Sequence edits to a nanobody designed against a HAD hydrolase-like protein

The target is a HAD hydrolase-like protein from Bacillales, possibly a single domain of it: MMKNYEYILFDLDGTLSDPKIGITKSVQYALKRMGITENNLDYLESFIGPPLQQSFLEFYSFDEPQIQTAITHYRERFIDKGMYENTLYEHIPSLLQELSDNGHTLVIATSKPTVFAEEILKYFNIHHHFDLIVGSNLDGTSTSKTEIIQHILHHYSDQPKGSFIMIGDRKHDIIA

The starting nanobody, numbered sequentially rather than by an antibody scheme, is: EVQLVESGGGLVQAGGSLRLSCVASGITIAGNAMAWYRQPPGNERDWVATIIKTYGFYADSVKGRFTVSRDNAKNTLYLQMNSLEPEDTATYYCWDREHEIWGQGTLVTVSS

The predicted pose of the binder on its target:
């Protein structure tokens, strides 16, 4: 299947790496700063994947000022520690190398802010495999997967859409 | 030899300003995630600020008062500290994430 696509788009969280510890501990920290104690990190796994704004609204009914405050607190711990409390899946480096050697153009498509995705990929020393890294903006705009994929398609505007495949379900998208 | 060397610390009165410098040698810091940490007397090291590319990120306690920046041509990281408070008294350390190296620190003392 992969051999038929020139461009391969990867999600990051849960596809290339397991971010569970970093994300859940950074959410726990943010909630504590908002006056909410959640001692069970497993309950916070629902924050892995969706944009933070959406999750704080959905799970805690925060209004917009509360969402922005919670994101500020989250980022304090995430930038200090959480970004690096992350585990690359074992076979990812060899998979990315094989796909690159076979002539595929590899692209990151993530709801995570682009600047954080780039830093995480550098931390794993896999950033050099990717021709383009597209995530959301730091201000919380452009977080939908549709917007992110549209940005990628516009970047490669002369290529037919049939040349692209998206790998973004961590349960089903790990090829090794 | 790979080194980070902080300077610019000293004694300053509350409300004053200081600019800390961290000069890197043996590595190029352009594009690296770099950070400032501080260790108040008798306490653990606390995160202060991080720069990733051109974006600065700050601990709540310093946001709006401190600014992290870098000069790639001088291979130097800066921390501009304004409106200093006695609680800012600490040894300040520079950190390069990619190489996992620390500077030796520069002492900042803010008198009331």
């Amino acid at each position: 299947m992969m051999k038929n696509y020139e461009y391969i788009l990867f999600d990051l969280d849960g596809t290339l790496s397991d971010p569970k510890i970093g994300i859940t501990k950074s959410v726990q920290y943010a909630l504590k700063r908002m006056g909410i104690t959640e001692n069970n990190l497993d309950y916070l796994e629902s924050f892995i994947g969706p944009p933070l704004q959406q999750s704080f609204l959905e799970f805690y009914s925060f209004d917009e000022p509360q969402i922005q405050t919670a994101i500020t607190h989250y980022r304090e711990r995430f930038i200090d520690k959480g970004m690096y409390e992350n585990t690359l899946y074992e076979h990812i480096p060899s998979l990315l190398q094989e796909l690159s050697d076979n002539g595929h153009t590899l692209v990151i498509a993530t709801s995570k802010p682009t600047v954080f995705a780039e830093e995480i990929l550098k931390y794993f020393n896999i950033h050099h495999h990717f021709d383009l890294i597209v995530g959301s903006n730091l201000d919380g705009t452009s977080t939908s997967k549709t917007e992110i994929i549209q940005h990628i398609l516009h970047h490669y505007s002369d290529q037919p859409k049939g040349s692209f495949i998206m790998i973004g379900d961590r349960k089903h998208d790990i090829i090794a | 030899e790979v080194q980070l060397v902080e300077s610019g610390g000293g004694l300053v009165q509350a409300g004053g300003s200081l600019r800390l410098s961290c000069v890197a040698s043996g590595i190029t810091i352009a594009g690296n995630a770099m950070a400032w940490y501080r260790q108040p007397p008798g306490n653990e090291r606390d995160w202060v600020a991080t720069i990733i590319k051109t974006y600065g990120f700050y601990a709540d306690s310093v946001k709006g008062r401190f600014t992290v920046s870098r000069d790639n041509a001088k291979n130097t990281l800066y921390l501009q500290m304004n409106s200093l408070e006695p609680e800012d008294t600490a040894t300040y350390y520079c950190w390069d994430r990619e190489h996992e190296i620390w500077g030796q620190g520069t002492l900042v003392t803010v008198s009331s």

All structures and binding outcomes described here come from computation, not experiment.

The first step is Ile52→Met in the binder's CDR2, and predicted affinity goes up. Ile52 packs only against target Val115, whereas Met52 also reaches target Met83, Phe116 and Glu119. The longer, unbranched side chain probably fills this largely hydrophobic patch more completely. The edit is kept in the template, the best design so far, on which each new step is built and against which it is judged.

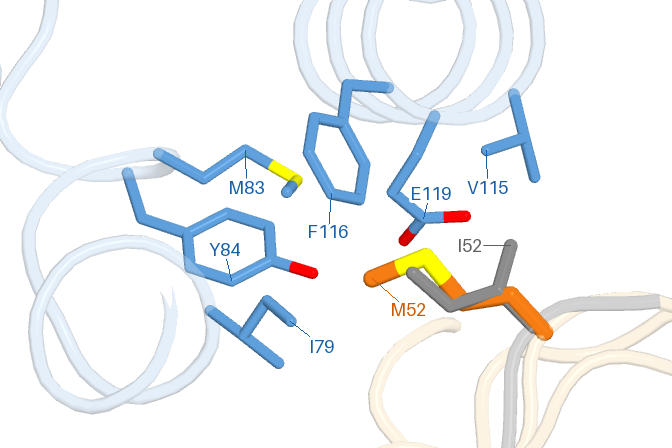
Ile52→Met among target Met83, Val115, Phe116 and Glu119, with the old side chain in gray, the new one in orange and target residues in blue. In every panel, a dashed line is a polar contact in that particular model; only those that persist from model to model count as bonds in the text.

Applied to the template, Arg97→Lys in CDR3 is predicted to be highly detrimental to binding. Arg97 packs against target Tyr84. The variant docks differently, with Lys97 against target Tyr5 and Ile165 and hydrogen-bonded to the backbone of target Phe164. Since both residues are positive, arginine's broad, flat guanidinium group may matter more than its charge. The edit is dropped.

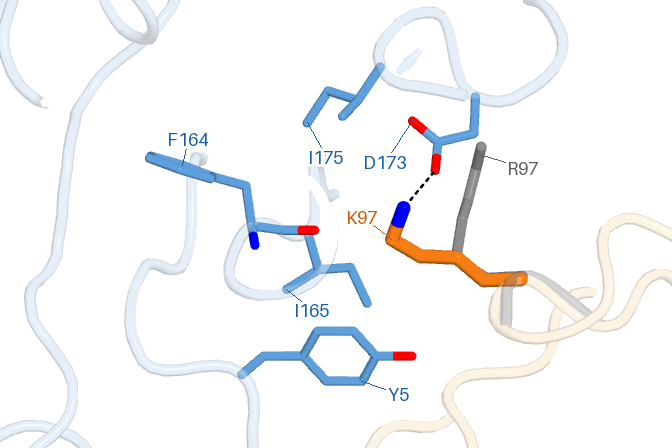
Arg97→Lys near target Tyr5, Phe164 and Ile165, with the old binder laid onto the new pose.

Given Gly31→Asp in CDR1 together with Glu98→Met in CDR3, the model expects improved binding. Binder position 31 makes the same backbone hydrogen bond to target Lys122 before and after, and position 98 only grazes that lysine as either residue. These contacts do not explain the gain, and neither edit can be credited alone. Both enter the template.

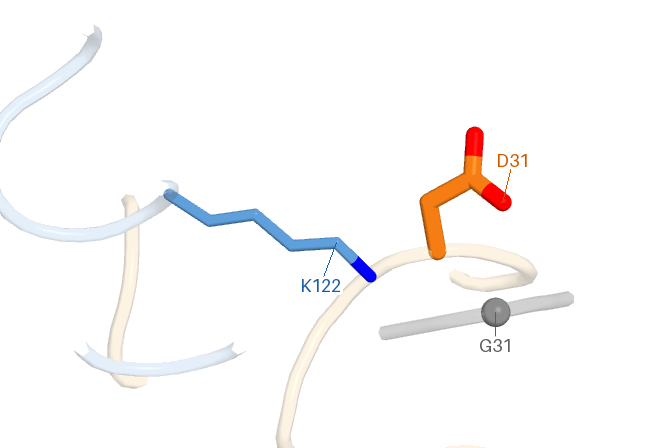
Gly31→Asp beside target Lys122.

Glu100→Arg in CDR3 is an affinity-neutral change in the modelled complex. Glu100 has no stable contact with the target, and Arg100 merely brushes target Tyr123. The position seems too peripheral for a charge reversal to matter, and the template keeps glutamate.

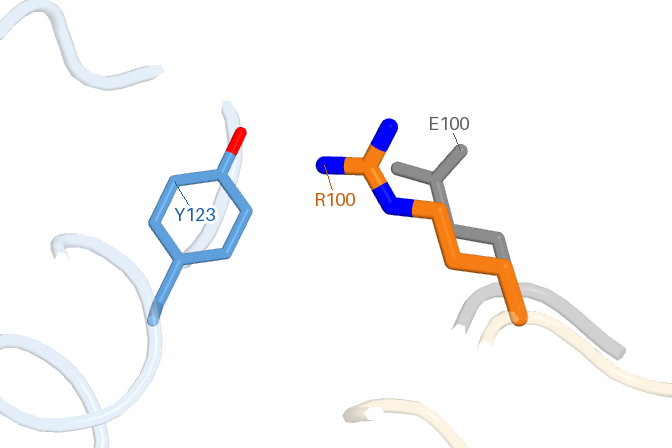
Glu100→Arg near target Tyr123.

Tyr55→Ser in CDR2 yields a looser predicted binder. Tyr55 lies against target Val115 and Leu138, whereas Ser55 hydrogen-bonds to target Glu119 through both side chain and backbone in a shifted pose. Binder Lys53 gains contacts with target Tyr84 and Glu119, but the Asp31, Tyr37 and Trp47 contacts with target Lys122, Asp80 and Glu76, respectively, are lost. The new polar bonds apparently cannot replace a ring covering hydrophobic surface, and Tyr55 stays.

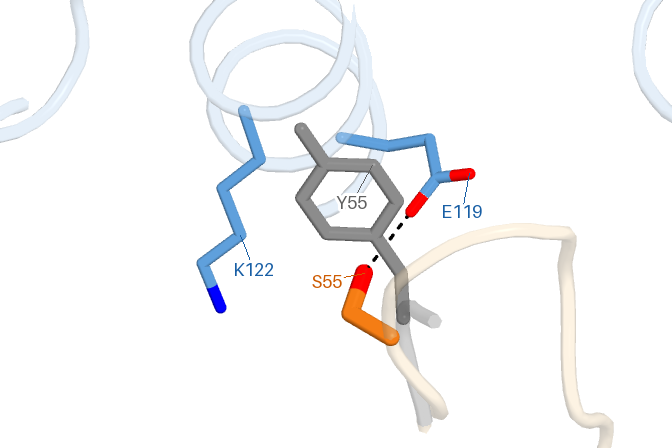
Tyr55→Ser near target Glu119 and Lys122, with the old binder laid onto the new pose.

With Ala33→Lys in CDR1, predicted association deteriorates sharply. Ala33 makes only glancing contact with target Tyr84 and Glu119. Lys33 hydrogen-bonds to target Tyr84 and the Ile79 backbone and packs against Glu119. However, binder Trp47 comes away from target Ile79 and Asp80, and binder Asp31 loses its bond to target Lys122. The lysine is probably too long for the space and disturbs the surrounding fit, so the template is unchanged.

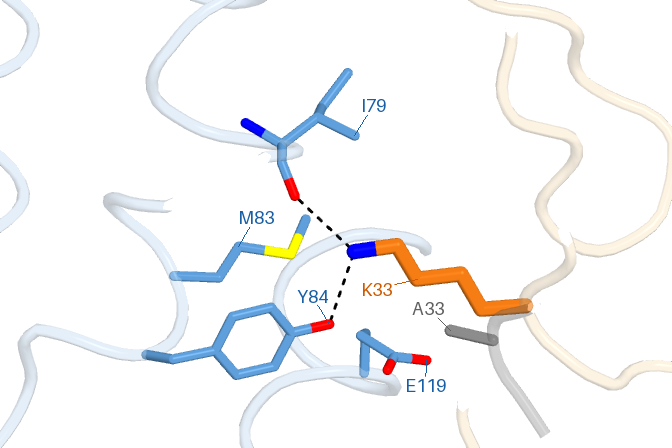
Ala33→Lys among target Ile79, Tyr84 and Glu119.

For Phe57→Ile in CDR2, predicted affinity falls steeply. Phe57 bridges target Ile79, Phe116 and Leu138, while the variant cannot be placed on the target with confidence, so its contacts are unknown. A smaller, β-branched side chain may be unable to span those three residues. Phe57 is retained.

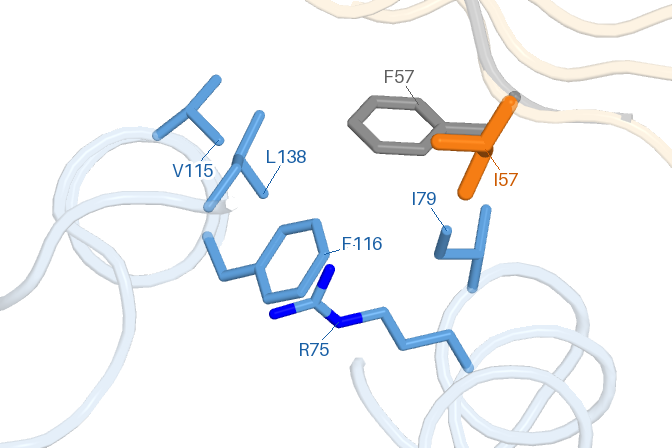
Phe57→Ile near target Ile79, Phe116 and Leu138, with the variant laid onto the earlier design's pose.

Applied to the template, Ala33→Ser is predicted to benefit binding. Where alanine only skims target Tyr84 and Glu119, serine forms a hydrogen bond to Glu119, and binder Asp60 gains packing against target Glu76. Unlike lysine, the hydroxyl offers the carboxylate a partner with little added bulk, which likely accounts for the difference. Ser33 joins the template.

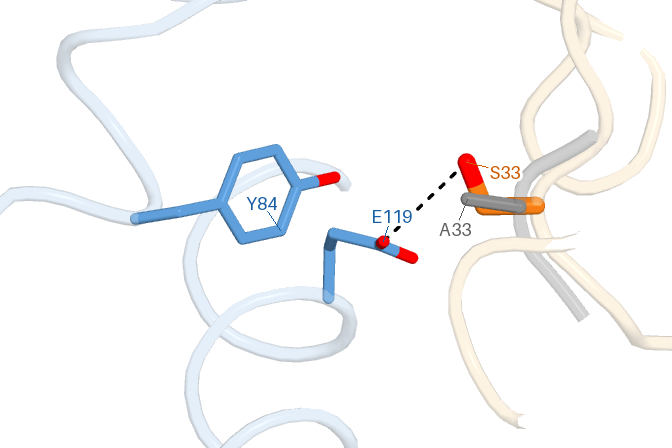
Ala33→Ser beside target Tyr84 and Glu119.

Given Ser33→Pro and Met98→Glu together, the model expects greatly diminished binding. In the template, Ser33 bonds to target Glu119 and Met98 now packs against target Lys122, but the variant has no reliable docked arrangement. Proline removes the hydroxyl and constrains the backbone, while glutamate replaces a nonpolar side chain with a charged one. Their effects cannot be separated, and both are discarded.

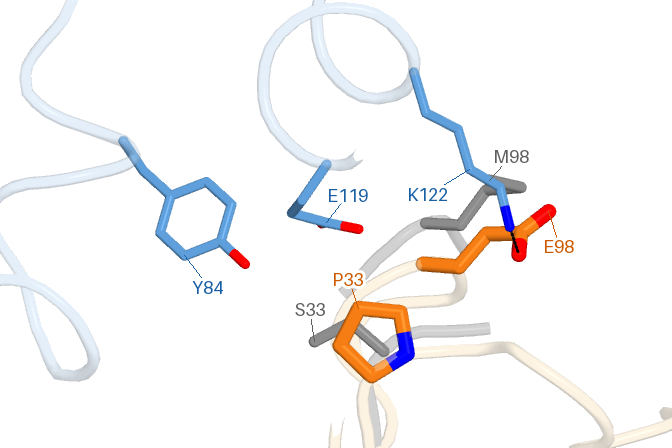
Ser33→Pro and Met98→Glu near target Tyr84, Glu119 and Lys122.

Ala30→Ser in CDR1 combined with Glu100→Arg is neutral for predicted affinity. Binder position 30 has no lasting target contact as either residue, and Arg100 again just reaches target Tyr123. Binder Tyr37 gains packing on target Asp80 without evident benefit. Neither edit is kept.

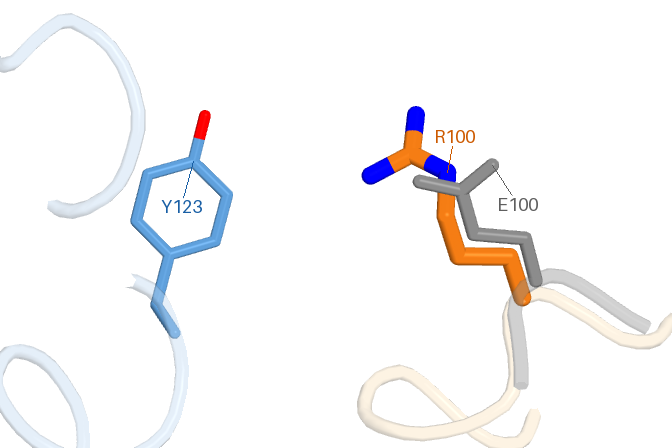
Glu100→Arg, one edit of the pair, near target Tyr123.

Ala30→Ser alone yields a binder predicted to be about equivalent to the template. Neither side chain engages the target consistently, so the added hydroxyl seems to have no partner there. Ala30 stays.

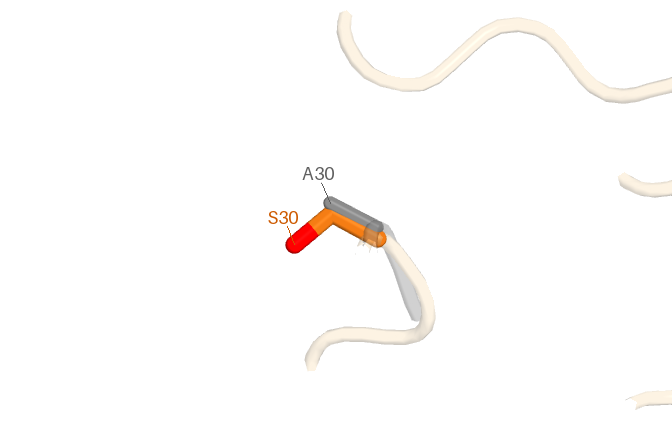
Ala30→Ser, with no target residue close enough to draw.

With Lys53→Arg in CDR2 and Arg97→Trp, modelled association worsens markedly. Arg53 preserves the salt bridge from Lys53 to target Glu118, and Trp97 still packs on target Tyr84. The losses appear in the binder's framework, where Asp60 gives up its hydrogen bond to target His73 and its packing on target Glu76. A bulkier residue may alter how the binder sits, but the local contacts do not show which edit is responsible. Both are dropped.

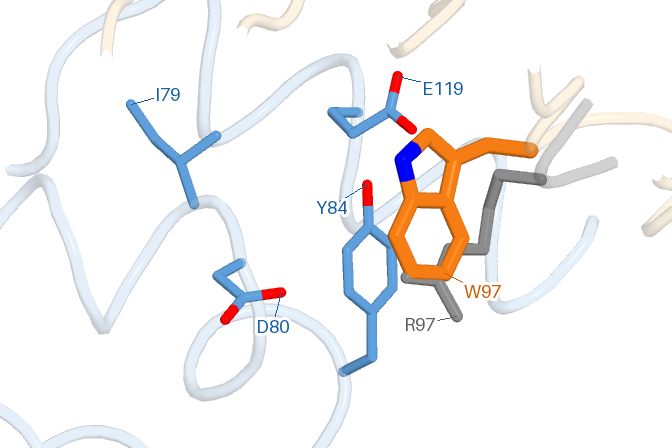
Arg97→Trp, one edit of the pair, near target Ile79, Asp80, Tyr84 and Glu119.

For His99→Arg in CDR3, predicted affinity is essentially flat. Neither residue makes a persistent contact with the target. Neighbouring Met98 gains packing on target Glu119 and Tyr123, with no clear effect overall, and the template keeps His99.

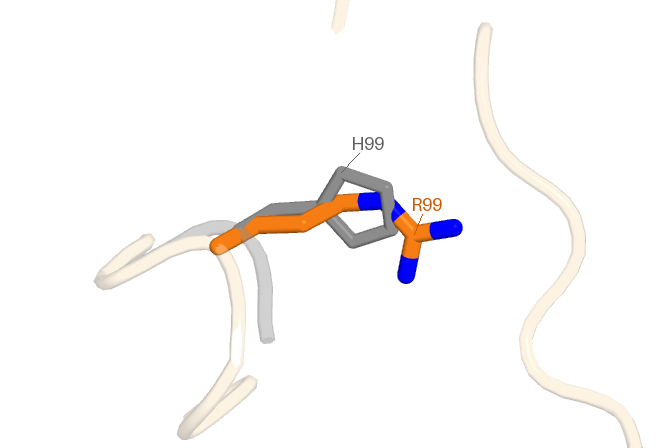
His99→Arg, with no target residue close enough to draw.

Applied together, Tyr55→Asn and Arg97→Tyr are predicted to be detrimental to binding. The pose shifts, with Asn55 trading the tyrosine's packing on target Val115 and Leu138 for a backbone hydrogen bond to target Glu119. Tyr97 lies on target Glu76, Ile79 and Asp80 instead of Tyr84. Binder Ser33 moves from target Glu119 to Ile79, and binder Lys53 gains a backbone bond to target Tyr84, while binder Tyr37 and Trp47 lose contacts with target Asp80 and Glu76, respectively. The rearrangement resembles that seen with Ser55, suggesting that Tyr55 helps set the pose, although either edit could contribute. Neither is carried forward.

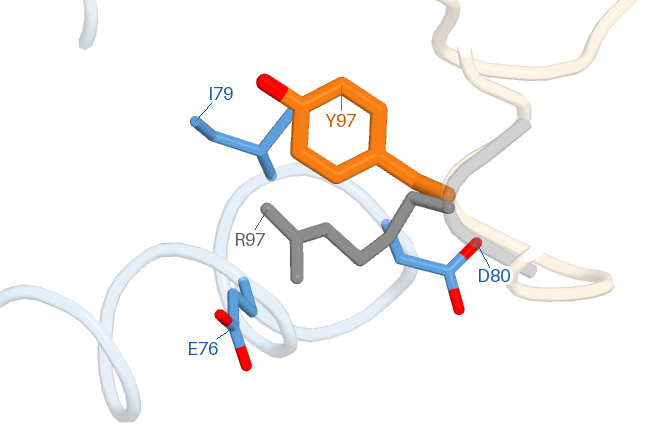
Arg97→Tyr, one edit of the pair, near target Glu76, Ile79 and Asp80, with the old binder laid onto the new pose.

Given Asp31→Gly and Lys53→Ser, the model expects largely unaltered binding. Asp31 by now only grazes target Lys122, as does Gly31, and Ser53 gives up the salt bridge to target Glu118 without forming another contact. That bridge may contribute little, as is common for ion pairs exposed to solvent, though the two edits could offset each other. The template is unchanged.

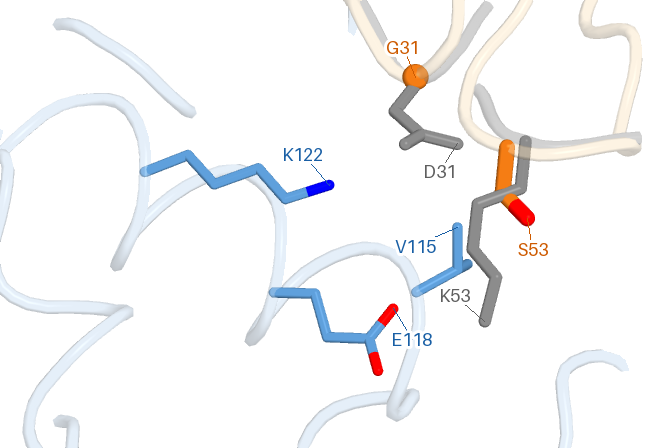
Lys53→Ser and Asp31→Gly near target Val115, Glu118 and Lys122.

Glu100→Arg, now made alone on the Ser33 template, is an affinity-neutral change in the prediction. As before, glutamate has no stable contact and arginine only brushes target Tyr123, consistent with a position at the margin of the interface. Glu100 stays.

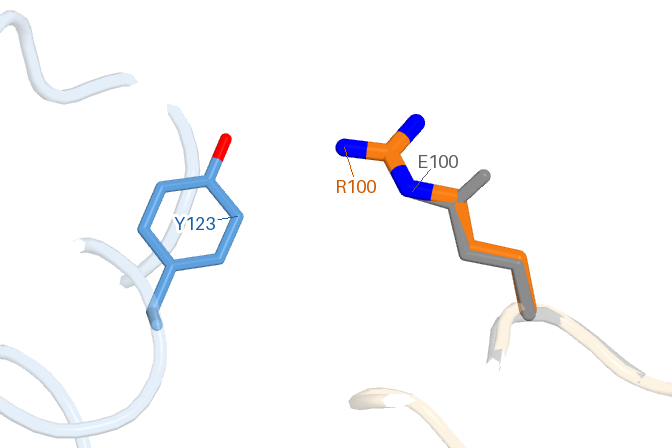
Glu100→Arg near target Tyr123.

Phe57→Leu yields a much looser predicted binder. Leu57 keeps the packing on target Ile79 and Phe116 but no longer reaches target Leu138, and binder Asp60 loses its packing on target Glu76. Taken with the isoleucine result, this suggests that hydrophobicity alone is insufficient and that the site needs the reach and flat face of the ring. Phe57 is retained.

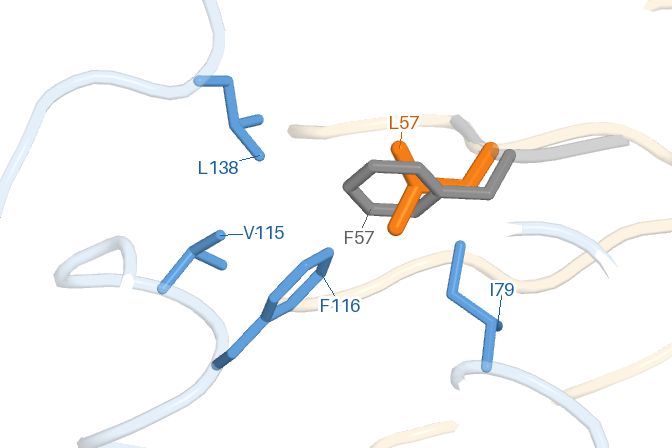
Phe57→Leu among target Ile79, Val115, Phe116 and Leu138.

With Asp31→Tyr and Thr50→Ser in CDR2, predicted association weakens. Tyr31, like Asp31, makes only slight contact with target Lys122. Thr50 packs against target Ile79, which Ser50 scarcely reaches. Loss of the threonine methyl group is a plausible cause, but the pairing leaves this unproven. Both edits are discarded.

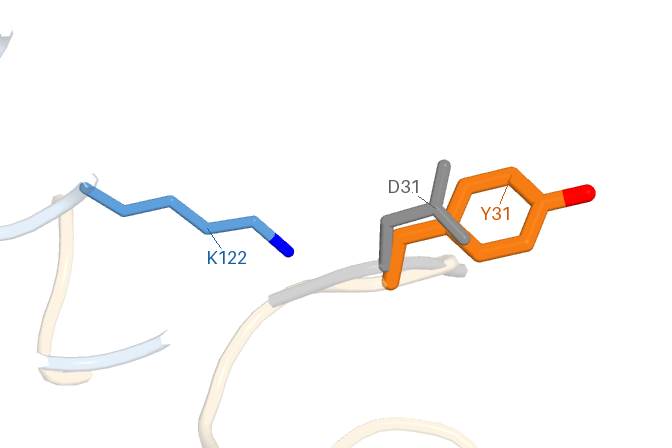
Asp31→Tyr, one edit of the pair, beside target Lys122.

The best design overall carries Gly31→Asp, Ala33→Ser, Ile52→Met and Glu98→Met. It is predicted to bind far better than the starting nanobody, with a confidently modelled interface, and its sequence is: EVQLVESGGGLVQAGGSLRLSCVASGITIADNSMAWYRQPPGNERDWVATIMKTYGFYADSVKGRFTVSRDNAKNTLYLQMNSLEPEDTATYYCWDRMHEIWGQGTLVTVSS

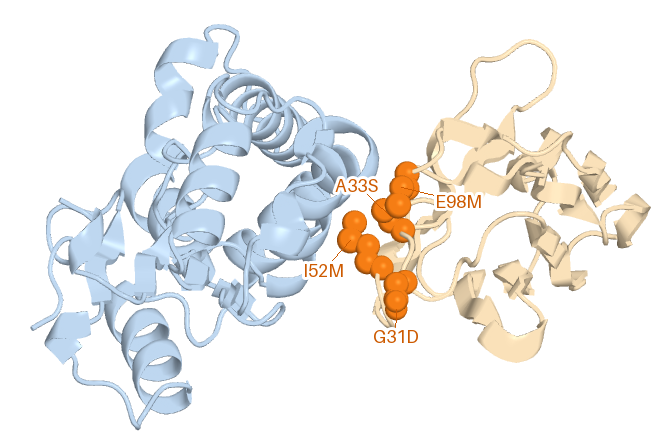
The whole final complex, with the target in pale blue, the binder in pale orange and the side chains that differ from the start as orange spheres.

The predictions favor a binder that covers the target's hydrophobic surface at Ile79, Met83, Val115, Phe116 and Leu138. This calls for a long, flexible nonpolar residue such as methionine at binder position 52 and aromatic rings at 55 and 57, with Trp47 and Thr50 adding packing on target Ile79. Around that core, they favor a small hydrogen-bond donor at binder position 33 for target Glu119, and arginine at 97 against target Tyr84. Binder Tyr37 bonds to target Asp80, and binder Asp60 pairs with target Arg33 and His73 despite the like charge of nearby Glu76, although neither framework position is tested by an edit. Asp31 and Met98, near target Lys122, are supported only as a pair.

The changes to avoid, according to the predictions, are aliphatic replacements for Phe57, small polar residues at 55, a long side chain or possibly proline at 33, and substitution of Arg97, even by lysine. New hydrogen bonds do not appear to compensate when core packing is lost or the pose moves. The edits tried at binder positions 30, 99 and 100 make little predicted difference, and the salt bridge from binder Lys53 to target Glu118 may be dispensable.